# Side-chain edits in a minibinder against a helix-turn-helix protein

The surface covered by the binder ran from the helices of a helix-turn-helix domain-containing protein onto its neighbouring strands and loops. It combined aromatic and aliphatic side chains with several positively charged ones. The binder was a 74-residue minibinder with four helices.

Target sequence: MRVANELSDVRFLTVAEVADMMRVSKMTVYRMVHSGDLPAIRFGRSFRVPETAVQAAIETPASQSHVEPHSRSAAPGA

Starting binder sequence: SERANLPYLRMVVDDLVEEDDPEFESVALEFLRGGGEDSRAIRRTMRRLLRIEIRKGRSSRKLRRAIRKVIRRL

Computed backbone of the complex, before any changes:
Amino acid sequence: MRVANELSDVRFLTVAEVADMMRVSKMTVYRMVHSGDLPAIRFGRSFRVPETAVQAAIETPASQSHVEPHSRSAAPGA
Amino acid sequence: SERANLPYLRMVVDDLVEEDDPEFESVALEFLRGGGEDSRAIRRTMRRLLRIEIRKGRSSRKLRRAIRKVIRRL
Repeated sequence: MRVANELSDVRFLTVAEVADMMRVSKMTVYRMVHSGDLPAIRFGRSFRVPETAVQAAIETPASQSHVEPHSRSAAPGA
Repeated sequence: SERANLPYLRMVVDDLVEEDDPEFESVALEFLRGGGEDSRAIRRTMRRLLRIEIRKGRSSRKLRRAIRKVIRRL
């Protein structure tokens, strides 16, 4: 069933692998999972993150290594 | 109260232990300190987690041992 393999051939990554791929600390990965920024599934007593979710998180428009979104276009609010 | 978000802490420690991560002690300690708690509060939180896992008997022996290691490092 090659079609099923391609359709559901999603690799599930450990937190360590995600941290390596995203070049962040494991603590950052845990925070993203907890906040919902990175989906995870429970697998036994551990959890896994779909590789496609990691790729999407890397490619989000606001996450190009930038963490101060409102200091760019002048004072907020006001 | 500072319940220390016990389900989140358990999720982190459980994952590190299941993956047999060699850095589990340092990561767990860093996670606890990142909450701004002193060592007494951190130790109290870990002991509470330990009590929950003791009720599970043998199925949590590996996790209980890891939690005790973190407590000893505090």

On the target, the helices contributed V15, A16, K26, M27, Y30, R31, V33 and H34 to the site, the strands R42, S46, F47 and R48, and the loops T14, S25 and R45. All structures and changes in binding described here were predicted by computation, and none was observed experimentally. Each variant was made from the best design so far and compared with it, and edits always refer to binder positions.

## Binder helix 1 and the surrounding scaffold

The starting design had no reliably modelled position on the target, so no contacts could be assigned to its residues. The first variant combined D15H in helix 1, V27L in helix 2 and R43K in helix 3. It was a poorer predicted binder. Its placement was also uncertain, and the effect of removing the acid could not be separated from the two conservative edits.

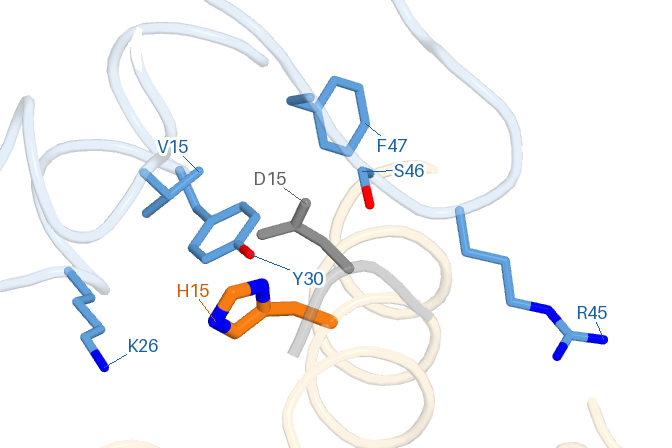
Binder edit D15H near target Y30, S46 and F47, with the old side chain in gray, the new one in orange and target residues in blue. In every panel, a dashed line is a polar contact in that particular model; only those that persist from model to model count as bonds in the text.

D15G was next paired with the loop edit E23Q and with F31I in helix 2. Predicted binding was weaker, again without a dependable complex. Glycine tends to destabilize helices, but the variant also gave up two negative charges and an aromatic ring, any of which might have mattered.

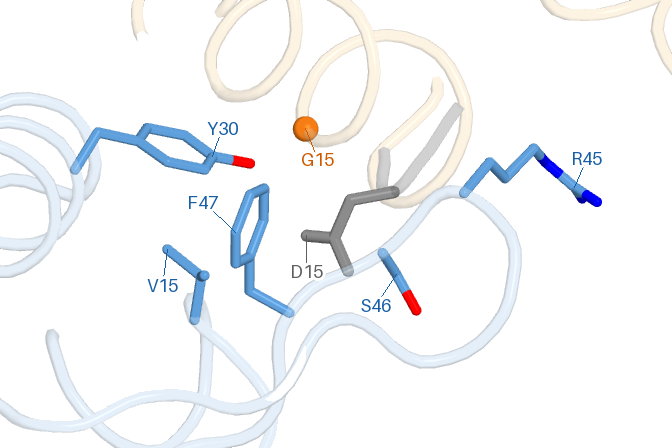
Binder edit D15G with target V15, Y30, R45, S46 and F47.

D15S alone replaced the carboxylate with a small, neutral hydroxyl group. This edit was predicted to weaken binding. No contacts could be trusted, although the result suggested that polarity alone did not substitute for aspartate.

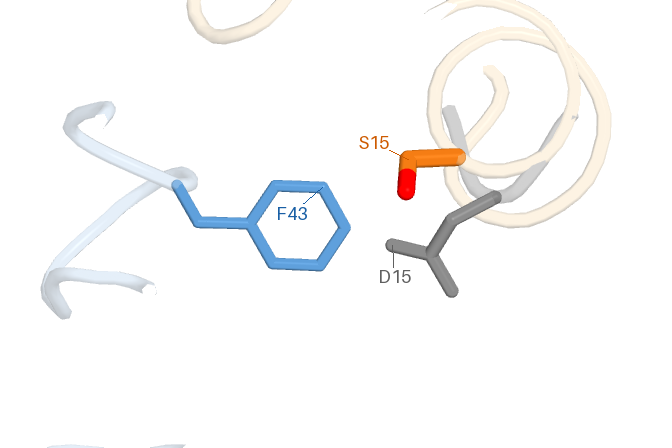
Binder edit D15S beside target F43, with the old binder superimposed on the new pose.

D15Y put a large aromatic side chain at the same position. The result was a predicted loss, and the binding arrangement remained undefined. Added bulk apparently did not compensate for the acid either.

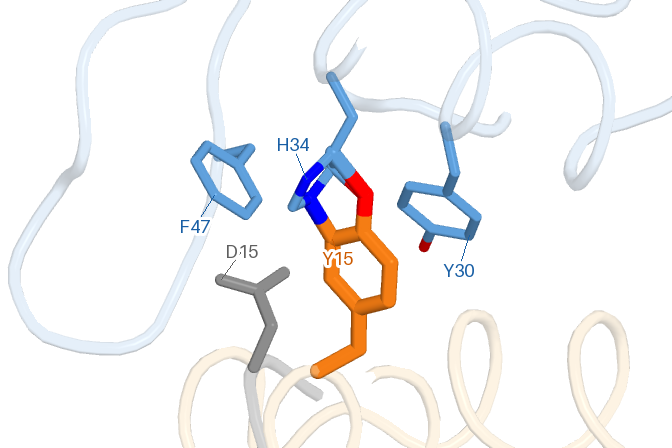
Binder edit D15Y with target Y30, H34 and F47, the old binder overlaid on the new pose.

Another variant joined Y8L and D15S in helix 1 with S59A in a loop. Its predicted binding was weaker than that of the start. It offered no reliable contacts, but the outcome agreed with that of D15S alone.

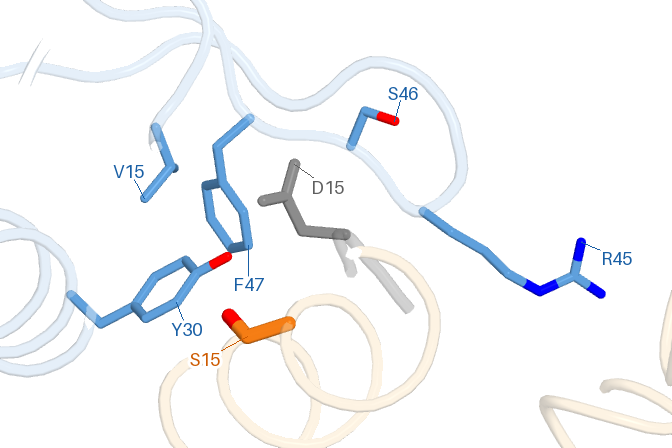
Binder edit D15S with target V15, Y30, R45, S46 and F47.

Y8M and E18N in helix 1 were combined with the charge reversal K62E in helix 4. Together they gave a predicted loss. The binder again could not be placed with certainty, leaving no structural explanation.

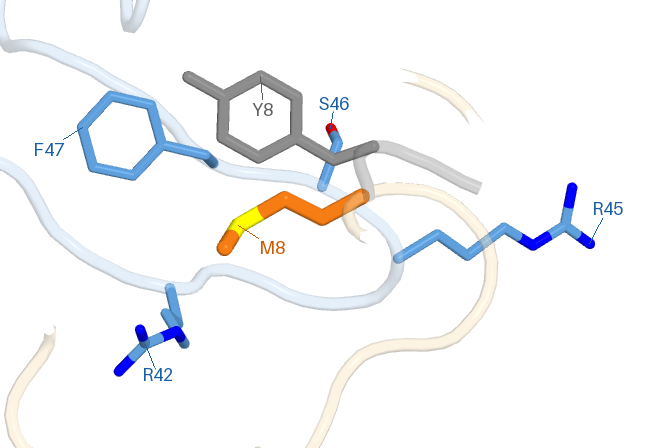
Binder edit Y8M with target R42, R45, S46 and F47, the old binder superimposed on the new pose.

D15I, S59W and L63Y introduced a branched hydrophobic residue in helix 1 and aromatic rings in a loop and helix 4. This was a poorer predicted binder with no settled position, and no single edit could be blamed. The start remained the best design so far.

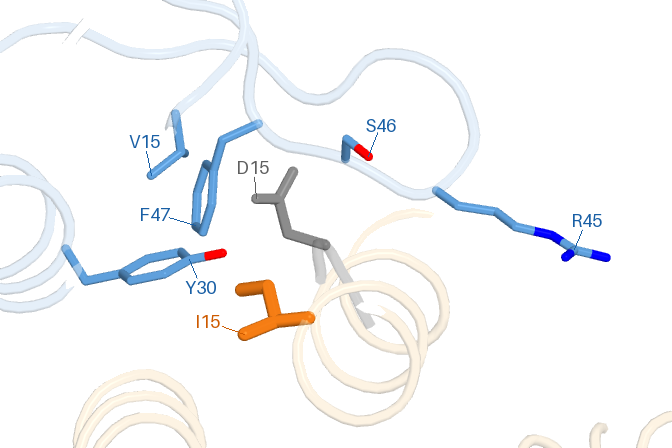
Binder edit D15I with target V15, Y30, R45, S46 and F47.

Y8L alone exchanged a helix 1 tyrosine, whose contacts were unknown, for a smaller aliphatic residue. The edit was predicted to strengthen binding and was carried forward. The complex was now well defined, with binder L8 resting against target M27, Y30, R31 and H34. Leucine probably fitted this helical face more easily than the longer, hydroxyl-tipped tyrosine. The earlier loss with Y8L therefore pointed to its companion edits, most plausibly D15S.

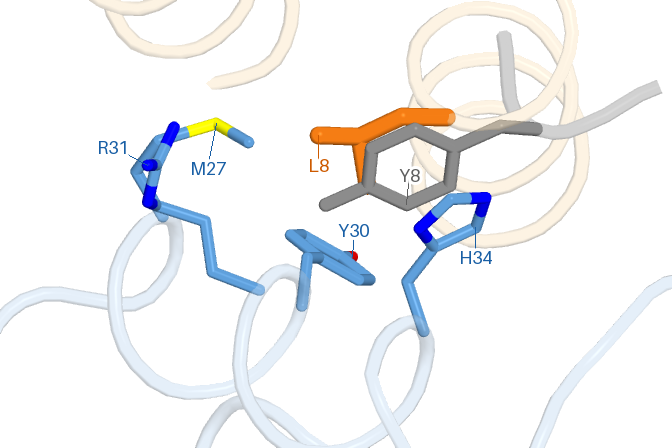
Binder edit Y8L with target M27, Y30, R31 and H34.

## The target helix bearing M27, Y30 and R31

G34E and G35Y in helix 2 were made together with K69R in helix 4. None of the three original residues had maintained contact with the target. Predicted binding was far stronger, and all three edits were kept. Binder E34 lay against target R31 and formed a salt bridge with it, binder Y35 grazed target M27 and R31, and binder R69 had no lasting partner. Binder E30 also gained a hydrogen bond to target S25. Both the charge pairing and a firmer helix after the replacement of two glycines may have contributed, but no edit was tested separately.

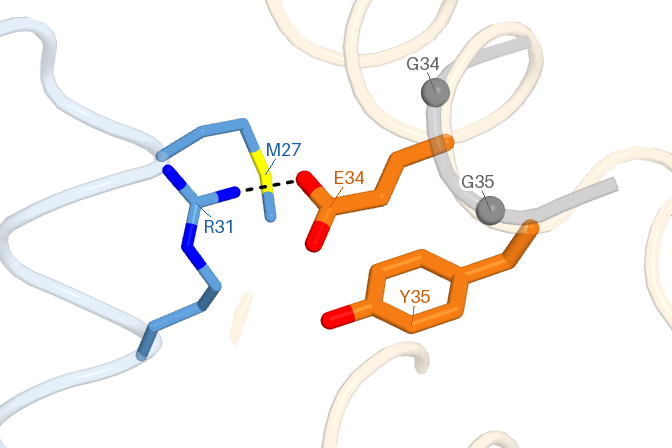
Binder edits G34E and G35Y with target M27 and R31.

V12F, D15L and E18N changed three interface residues of helix 1. Binder V12 had touched target M27 and Y30, and binder E18 had touched target R45 and S46. Binder D15 had sat among target V15, Y30, S46 and F47, forming hydrogen bonds to Y30 and the F47 backbone. A large predicted loss followed, and the complex was no longer well defined. Leucine could not have made those hydrogen bonds, a reason consistent with the earlier replacements of D15, although crowding by phenylalanine or the lost charge at position 18 may also have counted.

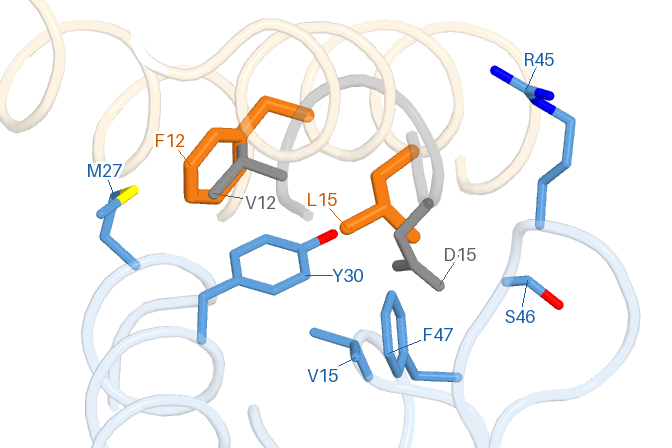
Binder edits D15L and V12F near target M27, Y30, S46 and F47, with the variant overlaid on the earlier design's pose.

E30W replaced the helix 2 glutamate that had contacted target M27 and formed a hydrogen bond to target S25. The variant was a far poorer predicted binder and could not be positioned reliably. The bulky, neutral indole was probably ill suited to a spot where a flexible acid had met a serine.

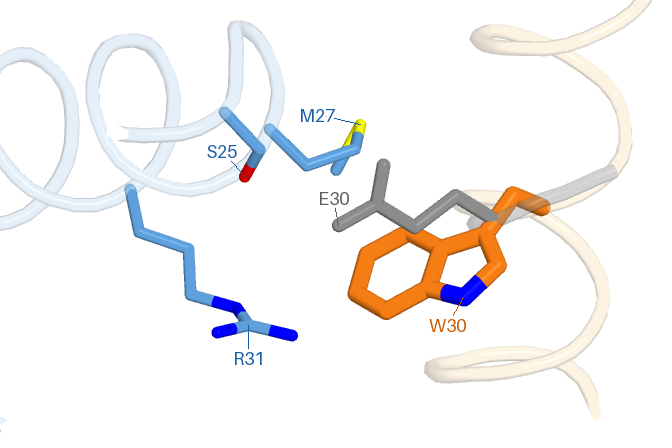
Binder edit E30W with target S25, M27 and R31.

A4T, L8W and D21E were introduced together. Binder A4 had made no persistent contact, binder L8 had lain against target M27, Y30, R31 and H34, and binder D21, in a loop, had paired with target K26. Predicted binding was much weaker. Binder T4 found no partner and E21 kept the salt bridge, while W8 now met target Y30, V33, H34 and F47. Binder M11 lost its contacts with target Y30, V33 and H34 and touched target R42 instead. Tryptophan may thus have displaced the neighbouring methionine, though its effect was not isolated.

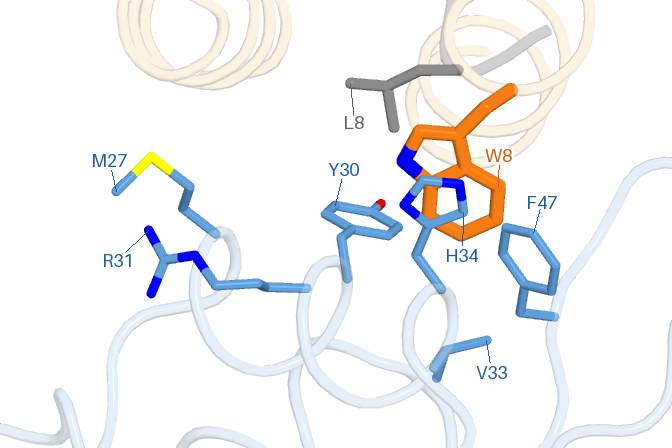
Binder edit L8W with target M27, Y30, R31, V33, H34 and F47.

## Binder helix 4 and the surface around target Y30

K62S removed a helix 4 lysine that had no regular contact with the target. It produced a predicted gain and became part of the best design so far. The serine did not engage the target either, but contacts changed elsewhere. The backbone of binder A4 formed a hydrogen bond to target H34, and binder E53 formed a salt bridge with target R45. Less favourably, binder K56 approached the like charge of that arginine, and binder E34 lost its bridge to target R31.

Local contacts did not explain the gain, which may have reflected a small shift in the binder's seating. Removing this positive charge was no guarantee of improvement, since the earlier combination containing K62E had fared worse.

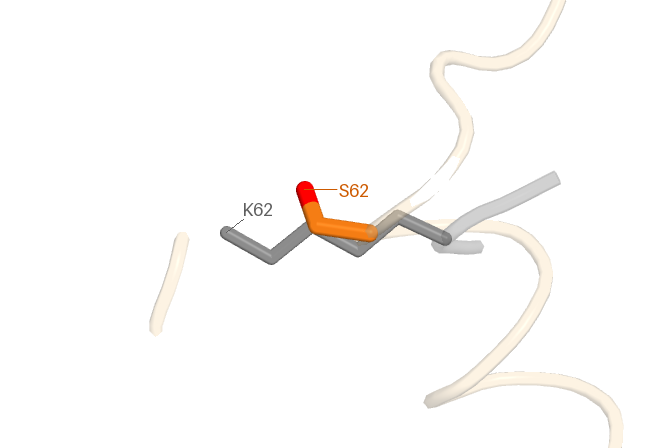
Binder edit K62S, with the old binder superimposed on the new pose and no target residue near enough to draw.

V12M lengthened a helix 1 side chain that had rested on target M27 and Y30. Predicted binding was essentially unchanged, and valine was retained. Binder M12 touched only target Y30, while binder P7 gained contact with target H34 and binder L8 with target M27. The packing appeared to have been redistributed without net benefit.

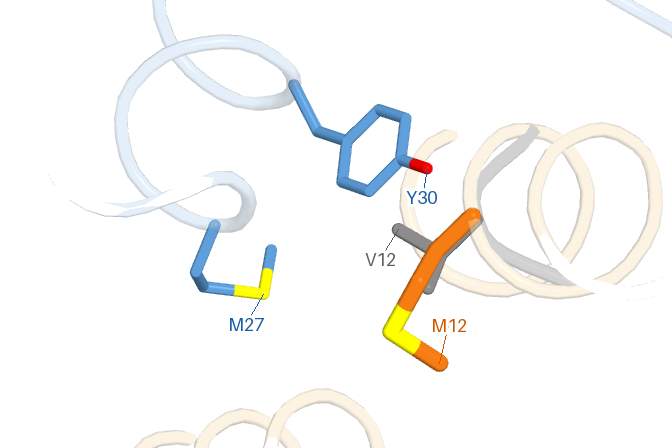
Binder edit V12M with target M27 and Y30.

L16K placed a charge where a helix 1 leucine had lain against target Y30. It was predicted to weaken binding greatly, and no dependable complex remained. Lysine probably covered the aromatic ring poorly while bringing positive charge to an already basic surface.

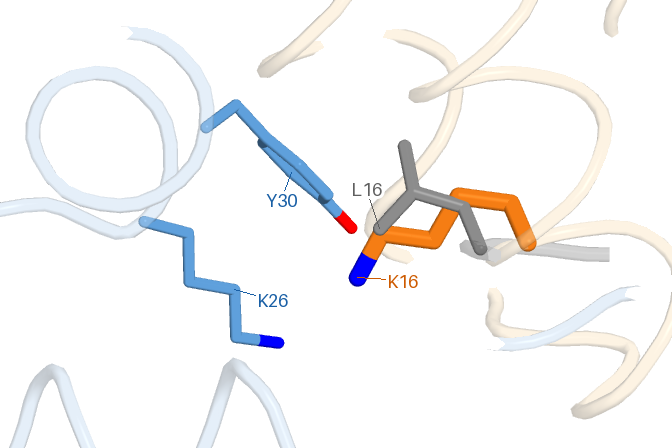
Binder edit L16K with target K26 and Y30.

## Binder acids facing target R42 to R48

D14E added a methylene group to the helix 1 aspartate that had formed salt bridges with target R42 and R45 and lain against the latter. Predicted binding stayed about level, and the edit was not kept. Binder E14 only brushed target R45, and binder D15 lost contact with target V15, but binder E18 gained a salt bridge to target R45. One acid may therefore have compensated for another.

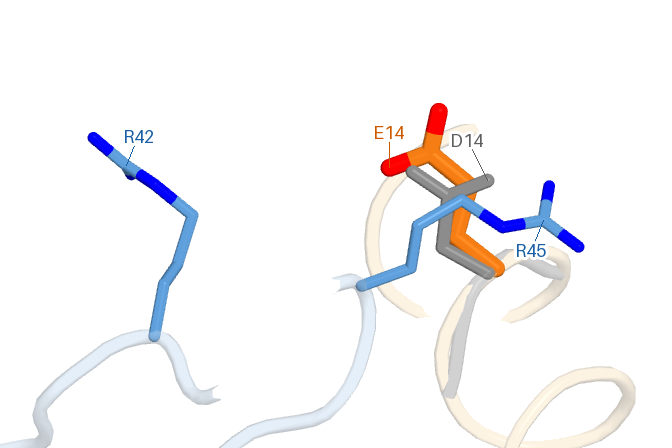
Binder edit D14E with target R42 and R45.

E19R reversed the charge of a helix 1 glutamate that had touched target S46, formed a hydrogen bond to it and made a salt bridge with target R48. The predicted loss was large, and the binder's placement became uncertain. The likely cause was that attraction to the target arginine had turned into repulsion.

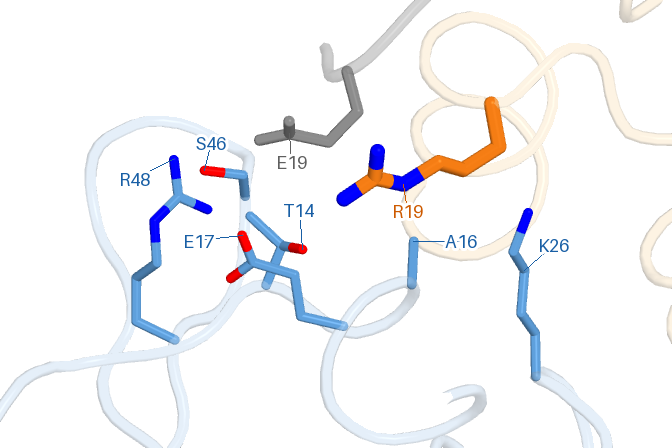
Binder edit E19R near target T14, A16, S46 and R48, with the variant overlaid on the earlier design's pose.

L8I, E19A and D21E were then combined. Binder L8 had contacted target Y30, R31 and H34, binder E19 had engaged target S46 and R48, and binder D21 had paired with target K26. This variant was a much poorer predicted binder. Binder I8 kept the same partners and E21 kept its salt bridge, whereas A19 no longer held any contact. Elsewhere, binder E34 regained its bridge to target R31 and binder D15 lost touch with target V15. Removal of the glutamate at position 19 was the most plausible cause, in agreement with E19R, but the other edits could not be excluded.

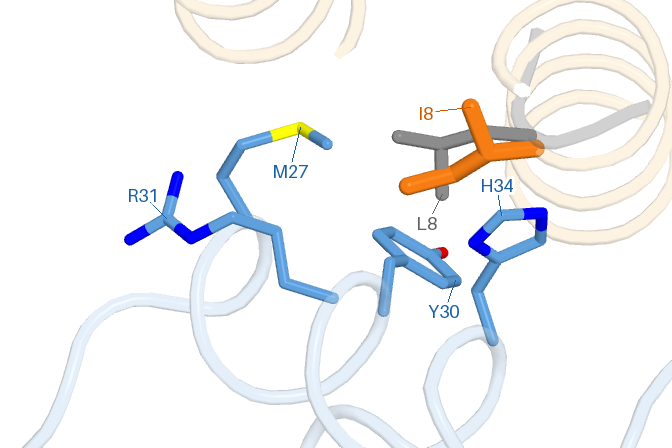
Binder edit L8I with target M27, Y30, R31 and H34.

E18D shortened the helix 1 acid that had lain along target R45 and S46. It made little difference to predicted binding and was not carried forward. Binder D18 kept both contacts and added a hydrogen bond to target S46, while binder Y35 gained one to target R31. These bonds may have done little more than replace bonds to water.

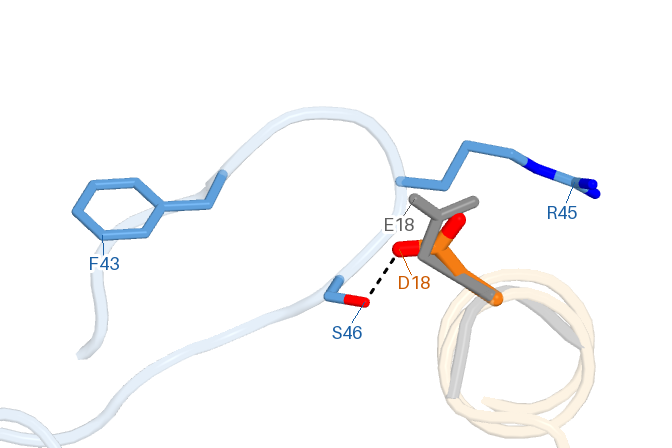
Binder edit E18D with target F43, R45 and S46.

## The interface as a whole

The best design overall carried Y8L, G34E, G35Y, K62S and K69R. It was a far better predicted binder than the start, and its interface was modelled with confidence.

Final binder sequence: SERANLPLLRMVVDDLVEEDDPEFESVALEFLREYGEDSRAIRRTMRRLLRIEIRKGRSSRSLRRAIRRVIRRL

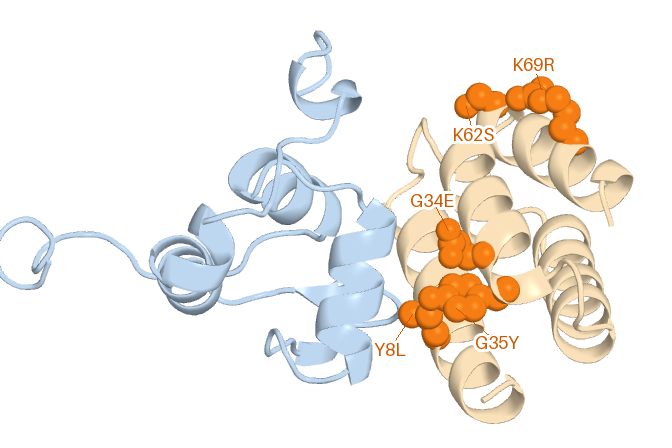
The whole final complex, with the target in pale blue, the binder in pale orange and side chains that differ from the start as orange spheres.

The predictions favoured a helix 1 with moderately sized hydrophobic side chains, binder L8, M11, V12 and L16, gathered around target Y30. From helix 2, binder V27, E30 and F31 covered target M27. Glutamate and tyrosine at binder positions 34 and 35 were favoured as a set with R69, and serine at position 62 seemed to help indirectly.

Around this core, the predictions favoured acids. The strongest cases were binder E19, which engaged target S46 and R48, and binder E30, followed by binder D15, which bonded to target Y30 and the F47 backbone. Binder D21 and E23 paired with target K26, binder D14 with target R42 and R45, and binder E53 with target R45. Either acid was tolerated at binder positions 14 and 18, as was methionine at 12. The predictions argued against replacing D15, placing a positive charge at 16 or 19, or putting tryptophan at 30, and, less conclusively, against alanine at 19 or a large aromatic ring at 8.